# A nanobody against a carboxymuconolactone decarboxylase family protein

The target was a carboxymuconolactone decarboxylase family protein from Bacteroidota.

Target sequence: MLDDYVAAYNSFRANSGFTPQEQEVVFLSIAYVNNCTYCMAAHSFVGDNMTHVPVEVTDAIRSNSDIPDVKLKALSLFAKSVTMNRGLPTETDIENFLSAGYTQNHILAVISGVGVKTMSNYFNHIFNTPIDDAFKGRVWEKN

Starting nanobody (VHH): QVQLQESGGGLVQPGGSLRLSCAASGTLVRRKVMGWYRQAPGKERELVASIFRLGLLIYAESVEGRFTISRDNVKNTLYLQMNSLKPEDTAMYYCRDYDTKSWGQGTQVTVSS

Backbone model:
């Protein structure tokens, strides 16, 4: 499982077709739905320090509020829908995602991202993974 | 305290290769989020590559496919293998330990014909 997770994560980063900001929005949105405190902290930190997600976008995802970027909002909503509905987004969800300028290949990439983050979200839940020192500035609780 | 010492920089022709090293003391690279940054004259420091304790990797788009970050846990050293170097890669390269927010002193890479 660890090797599969690392390989899938690294492939998503290299091959998803998303910008670094979009990759983080996908991961944050999935982690929010799955209620993973570790991954919310980790990917907020990565967004702040490495992939440069605007702080207002990260904070909107963390608080489940309106994302102040139309395209990133559409991406987050789609990633949430796929996660929440167990791979069964509505036809309207798909239409909204494509209308925002994403492609069929991006749908496949979101599916890959859901797989990657669900593996880590479930692992972190079951084993109570402690928050790394680097991430402690972005600790998160839902609600 | 944590000390980070970069080495391996130098002058190289376009298309060449270099391997940068960051020797760490007072910390263990295997337990850290570590990274390489670079700063060209008149520009801000920018991320080049990061490695997480599980081997998760993040690369800047400009270096993906050409650069490889790795670490040697026995030598407690972080590496950056730089292949297919371009003049745009000319910069001072810095090692960073994210947990302690520490920087090395840097090593100069110059790519020119």
């Amino acid at each position: 499982m660890l090797d599969d997770y690392v390989a899938a994560y690294n492939s998503f980063r290299a091959n998803s077709g998303f910008t670094p900001q979009e990759q983080e929005v996908v991961f944050l949105s999935i982690a929010y739905v799955n209620n993973c405190t570790y991954c919310m902290a980790a990917h907020s930190f990565v967004g702040d320090n490495m992939t440069h997600v605007p702080v207002e976008v990260t904070d909107a995802i963390r608080s489940n509020s309106d994302i102040p970027d139309v395209k990133l909002k559409a991406l987050s909503l789609f990633a949430k829908s796929v996660t929440m509905n167990r791979g069964l987004p509505t036809e309207t969800d798909i239409e909204n995602f494509l209308s925002a300028g994403y492609t069929q290949n991006h749908i496949l990439a979101v599916i890959s991202g859901v797989g990657v983050k669900t593996m880590s979200n479930y692992f972190n839940h079951i084993f109570n993974t402690p928050i790394d020192d680097a991430f402690k500035g972005r600790v998160w609780e839902k609600n | 305290q944590v000390q980070l010492q970069e080495s391996g920089g130098g002058l190289v022709q376009p298309g060449g290769s270099l391997r940068l090293s960051c020797a760490a003391s007072g910390t263990l690279v295997r337990r850290k989020v570590m990274g390489w940054y670079r700063q060209a004259p008149g520009k801000e420091r920018e991320l080049v590559a990061s490695i997480f304790r599980l081997g998760l990797l993040i690369y800047a788009e400009s270096v993906e496919g050409r650069f490889t970050i790795s670490r040697d846990n026995v030598k407690n050293t972080l590496y950056l293998q730089m292949n297919s170097l371009k003049p745009e890669d000319t910069a001072m390269y810095y090692c960073r330990d994210y947990d302690t927010k520490s920087w090395g002193q840097g090593t100069q890479v110059t790519v020119s014909s």

The site was mostly helical and drew on three stretches of the target: L2 to A14, Y38 to T51, and F123 to F135, which includes a loop. The starting binder laid CDR2 across all three, with CDR3 beside target F45, M50 and A134. Numbering is sequential along each chain, not by an antibody scheme.

All structures and outcomes here were computed with a structural model and have not been verified by measurement. Each step was made on the baseline, the best design up to that point, and compared with it.

## CDR2 and the flanking loops

Step 1, G55D+L56S+D99S, left the modelled interface about level, and the baseline stayed. Binder L56 had rested against target Y5, V6 and Y9, whereas serine reached only Y9. Binder positions 55 and 99 lost their hydrogen bonds to target N10 and the A134 backbone. These losses did not explain the even result.

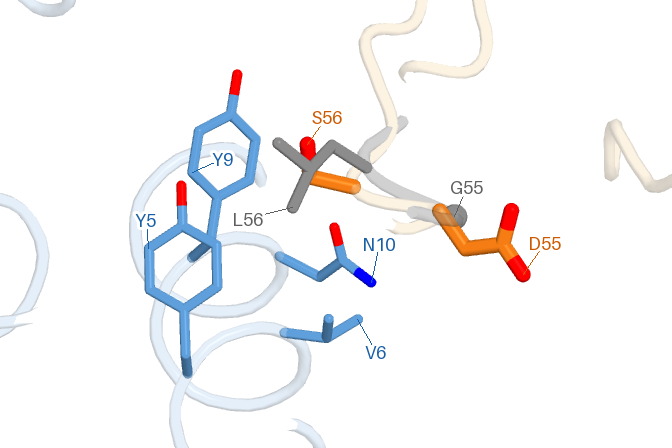
Binder L56S and G55D with target Y5, V6, Y9 and N10; in close-ups, old side chains are gray, new ones orange and target residues blue. In every panel, a dashed line is a polar contact in that particular model; a bond that most other predictions lack is treated as absent in the text.

Step 2, F52D+L54A, brought a large predicted loss, and the binder could not be placed reliably. Its F52 had sat among target V46, M50 and F135, and its L54 against L2. A charge in that nonpolar patch was probably costly, though shortening position 54 may have contributed.

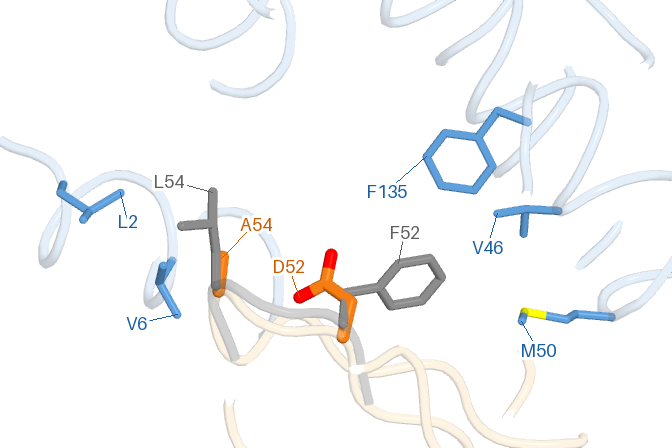
Binder F52D and L54A with target L2, V6, V46, M50 and F135.

With V29K in step 3, the modelled interface improved, and the variant became the baseline. Neither side chain at this CDR1 position held a steady contact with the target. Binder K32 came to lie against target D132, while binder R53 lost its salt bridge to that residue. The contacts offered no clear reason for the gain.

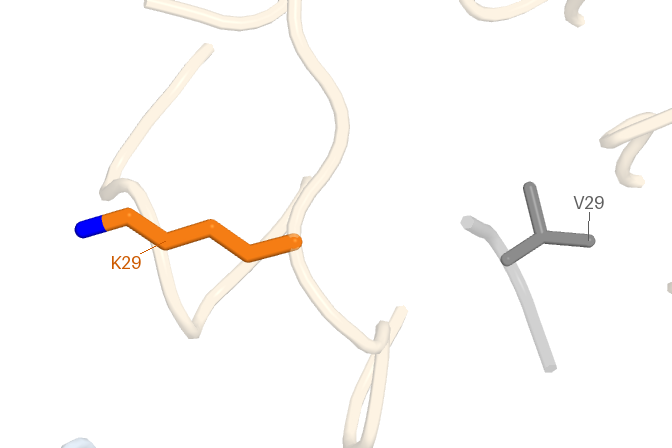
Binder V29K, with the old binder laid onto the new pose and no target residue near enough to draw.

Step 4 tried L56I+D99N, and the modelled interface deteriorated sharply, leaving no dependable pose. Binder L56 had covered target Y5, V6 and Y9, while D99 only grazed A134. Isoleucine branches nearer the backbone than leucine and may have fitted the helix poorly, but neither change was tested alone.

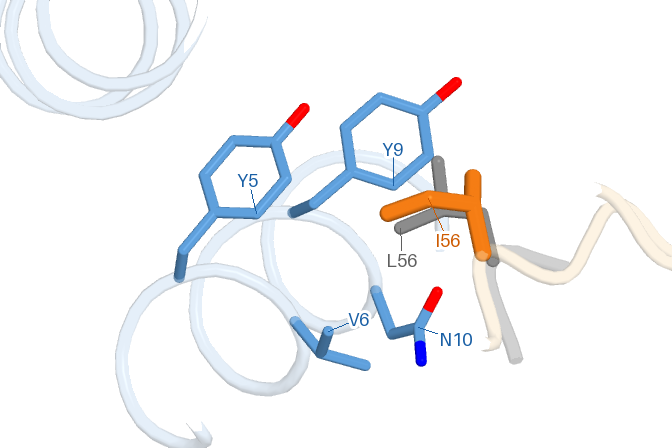
Binder L56I with target Y5, V6, Y9 and N10.

F52V+L54W+L57Q, in step 5, gave a large predicted loss with no settled placement. It shrank the binder side chain facing target V46, M50 and F135, enlarged the one facing L2, and made the one beside N10 polar. Lost packing and added crowding were both plausible causes.

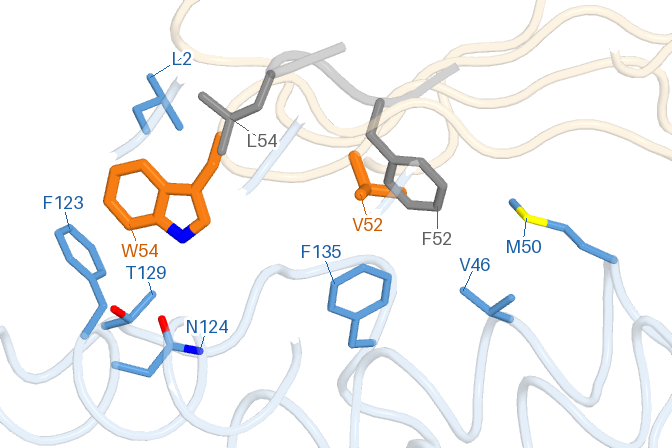
Binder L54W and F52V with target L2, V46, M50, F123, N124, T129 and F135.

Step 6 combined S50R+F52L+G55V for a heavy predicted loss, and the pose became uncertain. Binder S50 and F52 had both touched target M50, and the G55 backbone had hydrogen-bonded to N10. Arginine and valine may have needed more room than the small residues they replaced.

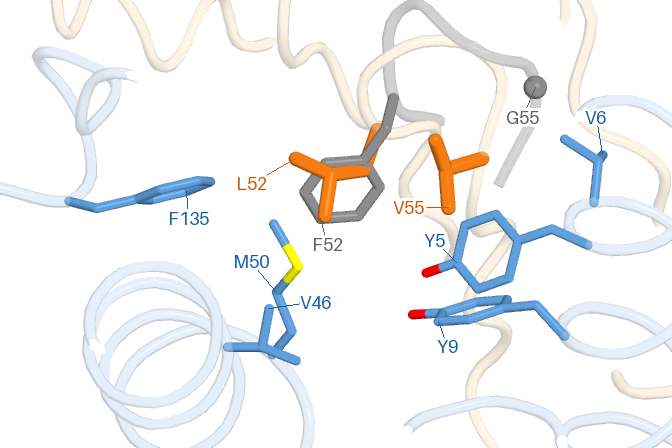
Binder G55V and F52L, laid onto the earlier design's pose, with target Y5, V6, Y9, V46, M50 and F135.

After L54I+D99F in step 7, the modelled interface deteriorated. Binder F99 lay against target D132 and A134, more contact than aspartate had made, but I54 only brushed L2 and V6. Binder V33 and F52 both lost target F135, and I58 lost V46. New contacts, including those with target M50 and A14, apparently did not compensate.

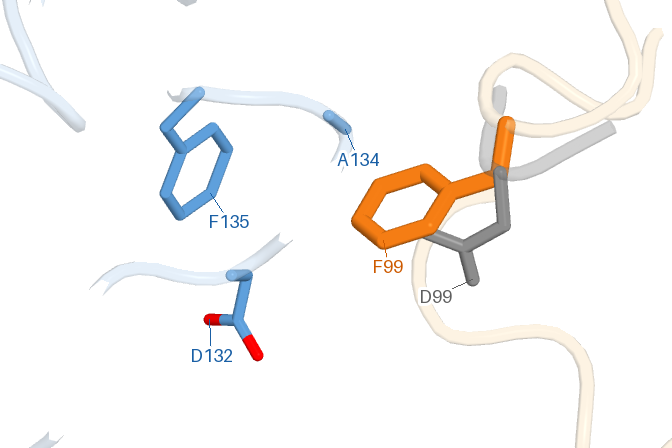
Binder D99F with target D132, A134 and F135.

## The target's first helix and adjoining surfaces

Step 8, L56S+L57T, produced a predicted gain and was carried forward. Binder T57 kept the backbone hydrogen bond to target N10 and added another, a natural pairing of a hydroxyl with an amide. S56 touched only Y9, but binder L54 picked up Y5. Some contacts went, including the bond from binder G55 to N10. Since L56S had also appeared in the level first step, threonine was a plausible contributor, though it was not isolated.

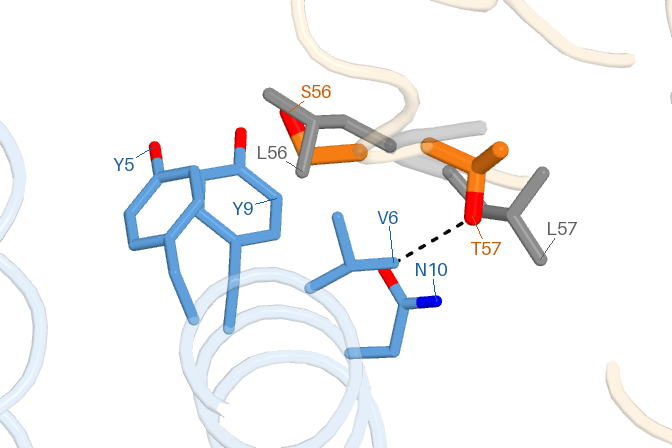
Binder L56S and L57T with target Y5, V6, Y9 and N10.

In step 9, S50G+F52L+S56N led to a predicted loss. Binder L52 still met target V46 and M50, and N56 still met Y9, but G50 scarcely reached M50 and D99 lost its contact with D133. Thinner packing around M50 may have mattered. The pose survived here, suggesting that F52L alone did not account for the collapse in step 6.

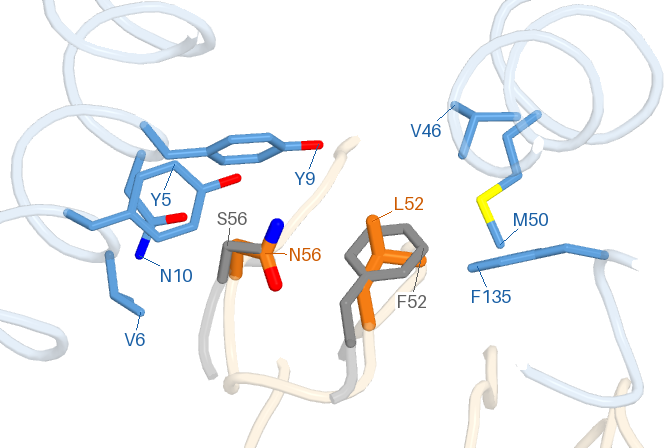
Binder F52L and S56N with target Y5, V6, Y9, N10, V46, M50 and F135.

Step 10 introduced L54Y+I58L, which improved the modelled interface and set a new baseline. Binder Y54 kept target L2, traded Y5 for F123 and hydrogen-bonded to T129. Tyrosine seemed suited to this mixed surface, offering a ring for packing and a hydroxyl for a polar partner. Binder L58 kept target R13 and added M50, F52 gained Y9, and R53 gained contact with T129 and a hydrogen bond to Y38. The gain belonged to the two changes jointly.

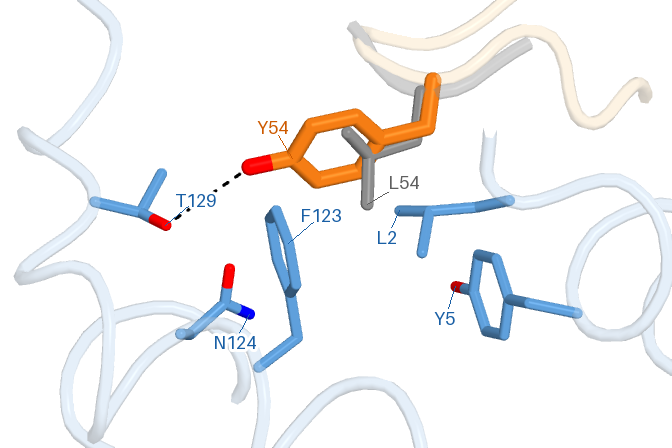
Binder L54Y with target L2, Y5, F123, N124 and T129.

## The target's D132 loop and the binder's CDR1

R53W+T57N+D99Y made up step 11, a large predicted loss with no trustworthy pose. Binder R53 had formed a salt bridge with target D132 and hydrogen bonds to Y38 and the P130 backbone, a network that tryptophan was unlikely to reproduce. The bonds from binder T57 to N10 and from D99 to the A134 backbone were also at stake.

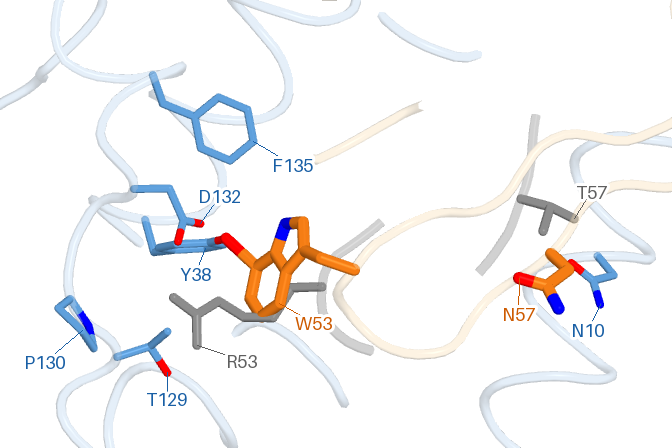
Binder R53W and T57N with target N10, Y38, T129, P130, D132 and F135.

Step 12, L28K+R31D+K32P, yielded a predicted gain, and all three changes entered the baseline. Binder R31 had only skimmed target D132, and none of the new residues made a steady contact. Elsewhere, binder R53 settled against target P130, Y54 added Y5 and a hydrogen bond to N124, and D99 lost D133. The effect was presumably indirect, perhaps through a reshaped or stiffer CDR1 supporting CDR2.

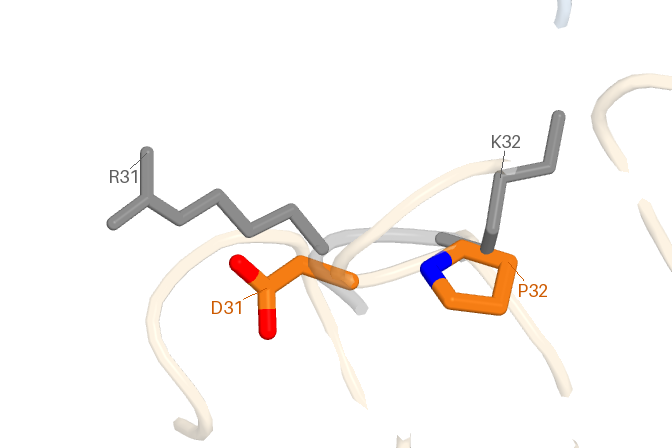
Binder R31D and K32P, with no target residue close enough to draw.

Step 13 made the single change V33Y, and the modelled interface deteriorated greatly. Valine had touched target D132 and F135, whereas tyrosine reached F45, M50 and F135. Binder S50 and F52 both lost M50, and R53 lost its bond to Y38. The larger ring appeared to win its contacts by displacing its neighbours.

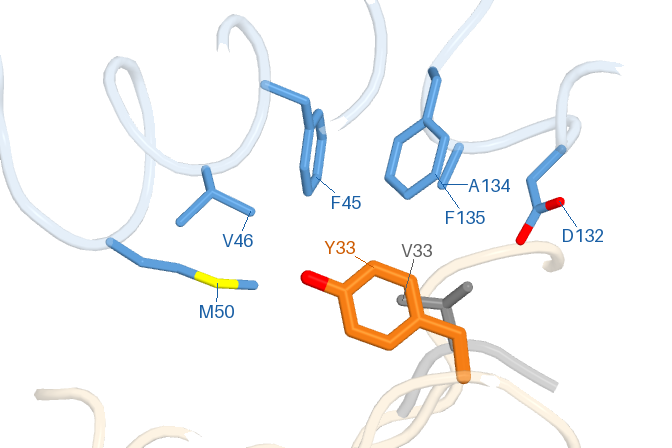
Binder V33Y with target F45, V46, M50, D132, A134 and F135.

## The CDR2 tip and the patch around target M50

Y54N+Y98P, in step 14, ended in a large predicted loss and an unresolved pose. Asparagine was probably too short to span the contacts of binder Y54 with target L2, Y5, F123, N124 and T129. Proline removed the CDR3 ring that had rested on target F45 and M50, and may also have bent that loop.

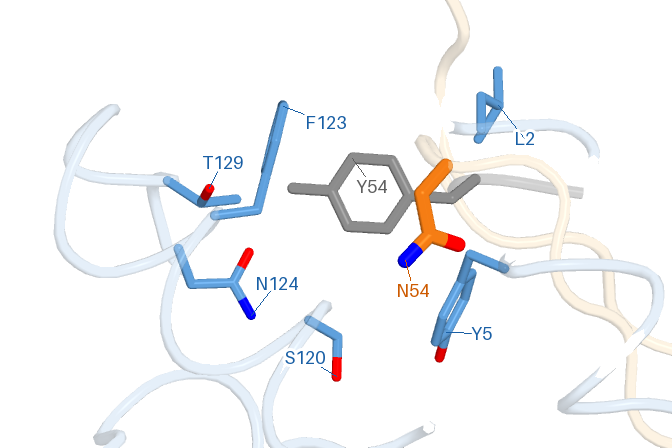
Binder Y54N with target L2, Y5, S120, F123, N124 and T129.

In step 15, G55I alone caused a large predicted loss. Like glycine, isoleucine made only glancing contact with target V6. Nearby, however, binder F52 lost Y9, R53 lost its bond to the P130 backbone, and Y54 lost L2, although other positions gained contacts. Glycine allows backbone shapes that isoleucine resists, so the change may have distorted the CDR2 turn.

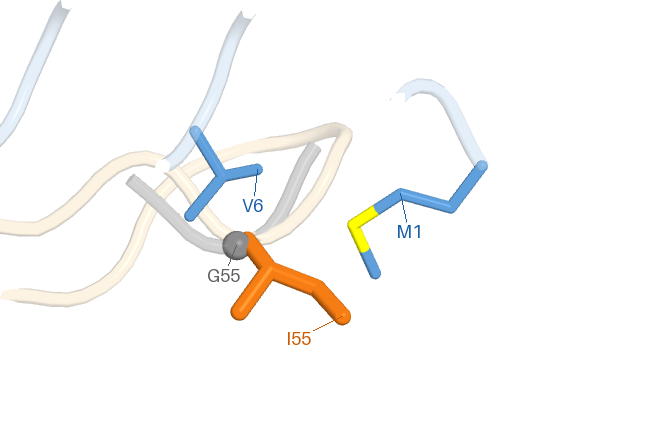
Binder G55I with target M1 and V6.

With R53L+Y98R in step 16, the modelled interface deteriorated severely, and no reliable placement emerged. Leucine could not supply the polar bonds of binder R53 to target Y38, P130 and D132. Arginine at binder position 98 put a charge where a ring had met target F45 and M50. Either change could have been responsible.

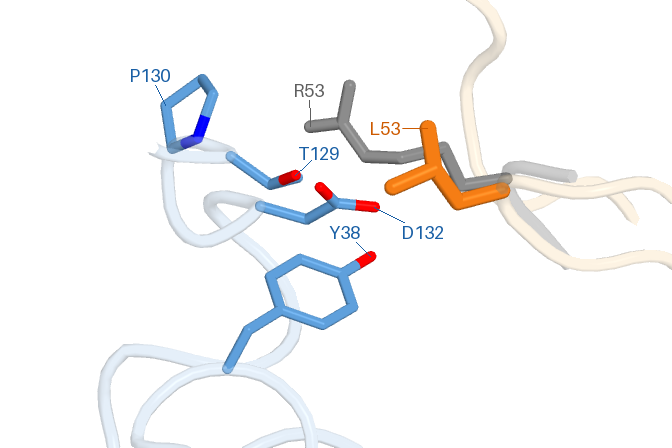
Binder R53L with target Y38, T129, P130 and D132.

Step 17, F52V+Y54T, was a large predicted loss that left the pose in doubt. Binder F52 had bridged target Y9, V46 and M50, and Y54 had linked the first helix to F123, N124 and T129. The short, branched replacements probably could not fill those spaces.

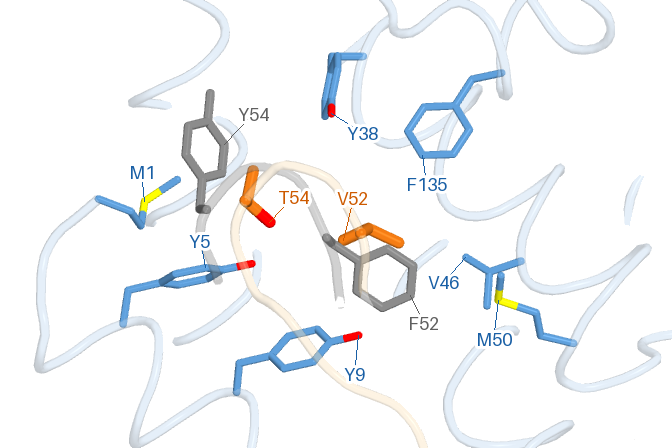
Binder Y54T and F52V with target M1, Y5, Y9, Y38, V46, M50 and F135.

## The whole interface

The best design was the baseline from step 12, a large predicted gain over the start with a confidently modelled interface. It carried L28K+V29K+R31D+K32P+L54Y+L56S+L57T+I58L.

Final sequence: QVQLQESGGGLVQPGGSLRLSCAASGTKKRDPVMGWYRQAPGKERELVASIFRYGSTLYAESVEGRFTISRDNVKNTLYLQMNSLKPEDTAMYYCRDYDTKSWGQGTQVTVSS

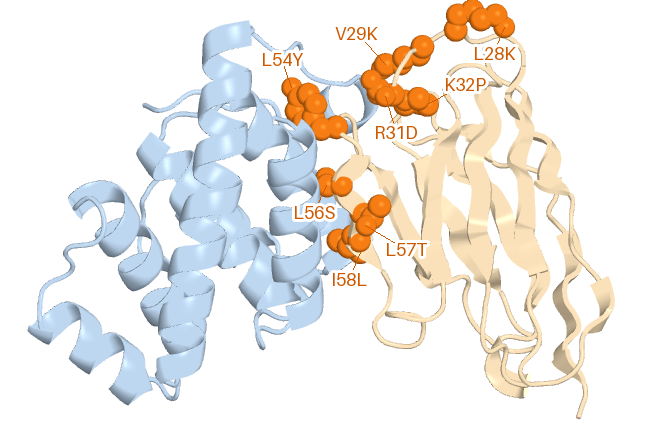
The final complex, with the target pale blue, the binder pale orange and side chains that differ from the start as orange spheres.

The predictions favored an interface carried by the binder's CDR2. It had an aromatic F52 against target Y9, V46 and M50, a positive R53 bonding to Y38, P130 and D132, and Y54 combining ring contacts with hydrogen bonds to N124 and T129. Small hydroxyl residues at binder 56 and 57 suited target Y9 and N10, with L58 against R13. Binder L47, S50 and the aromatic Y98 completed the cover of target M50. Most of these preferences came from combined changes, so the share of each remained uncertain. CDR1 changes outside the contact surface also brought predicted gains.

The clearest things to avoid were tyrosine at binder 33 and isoleucine at 55, where the predictions favored the smaller valine and glycine, although aspartate at 55 was tolerated in one combination. Every variant that replaced binder F52, R53 or Y98 was also a predicted loss.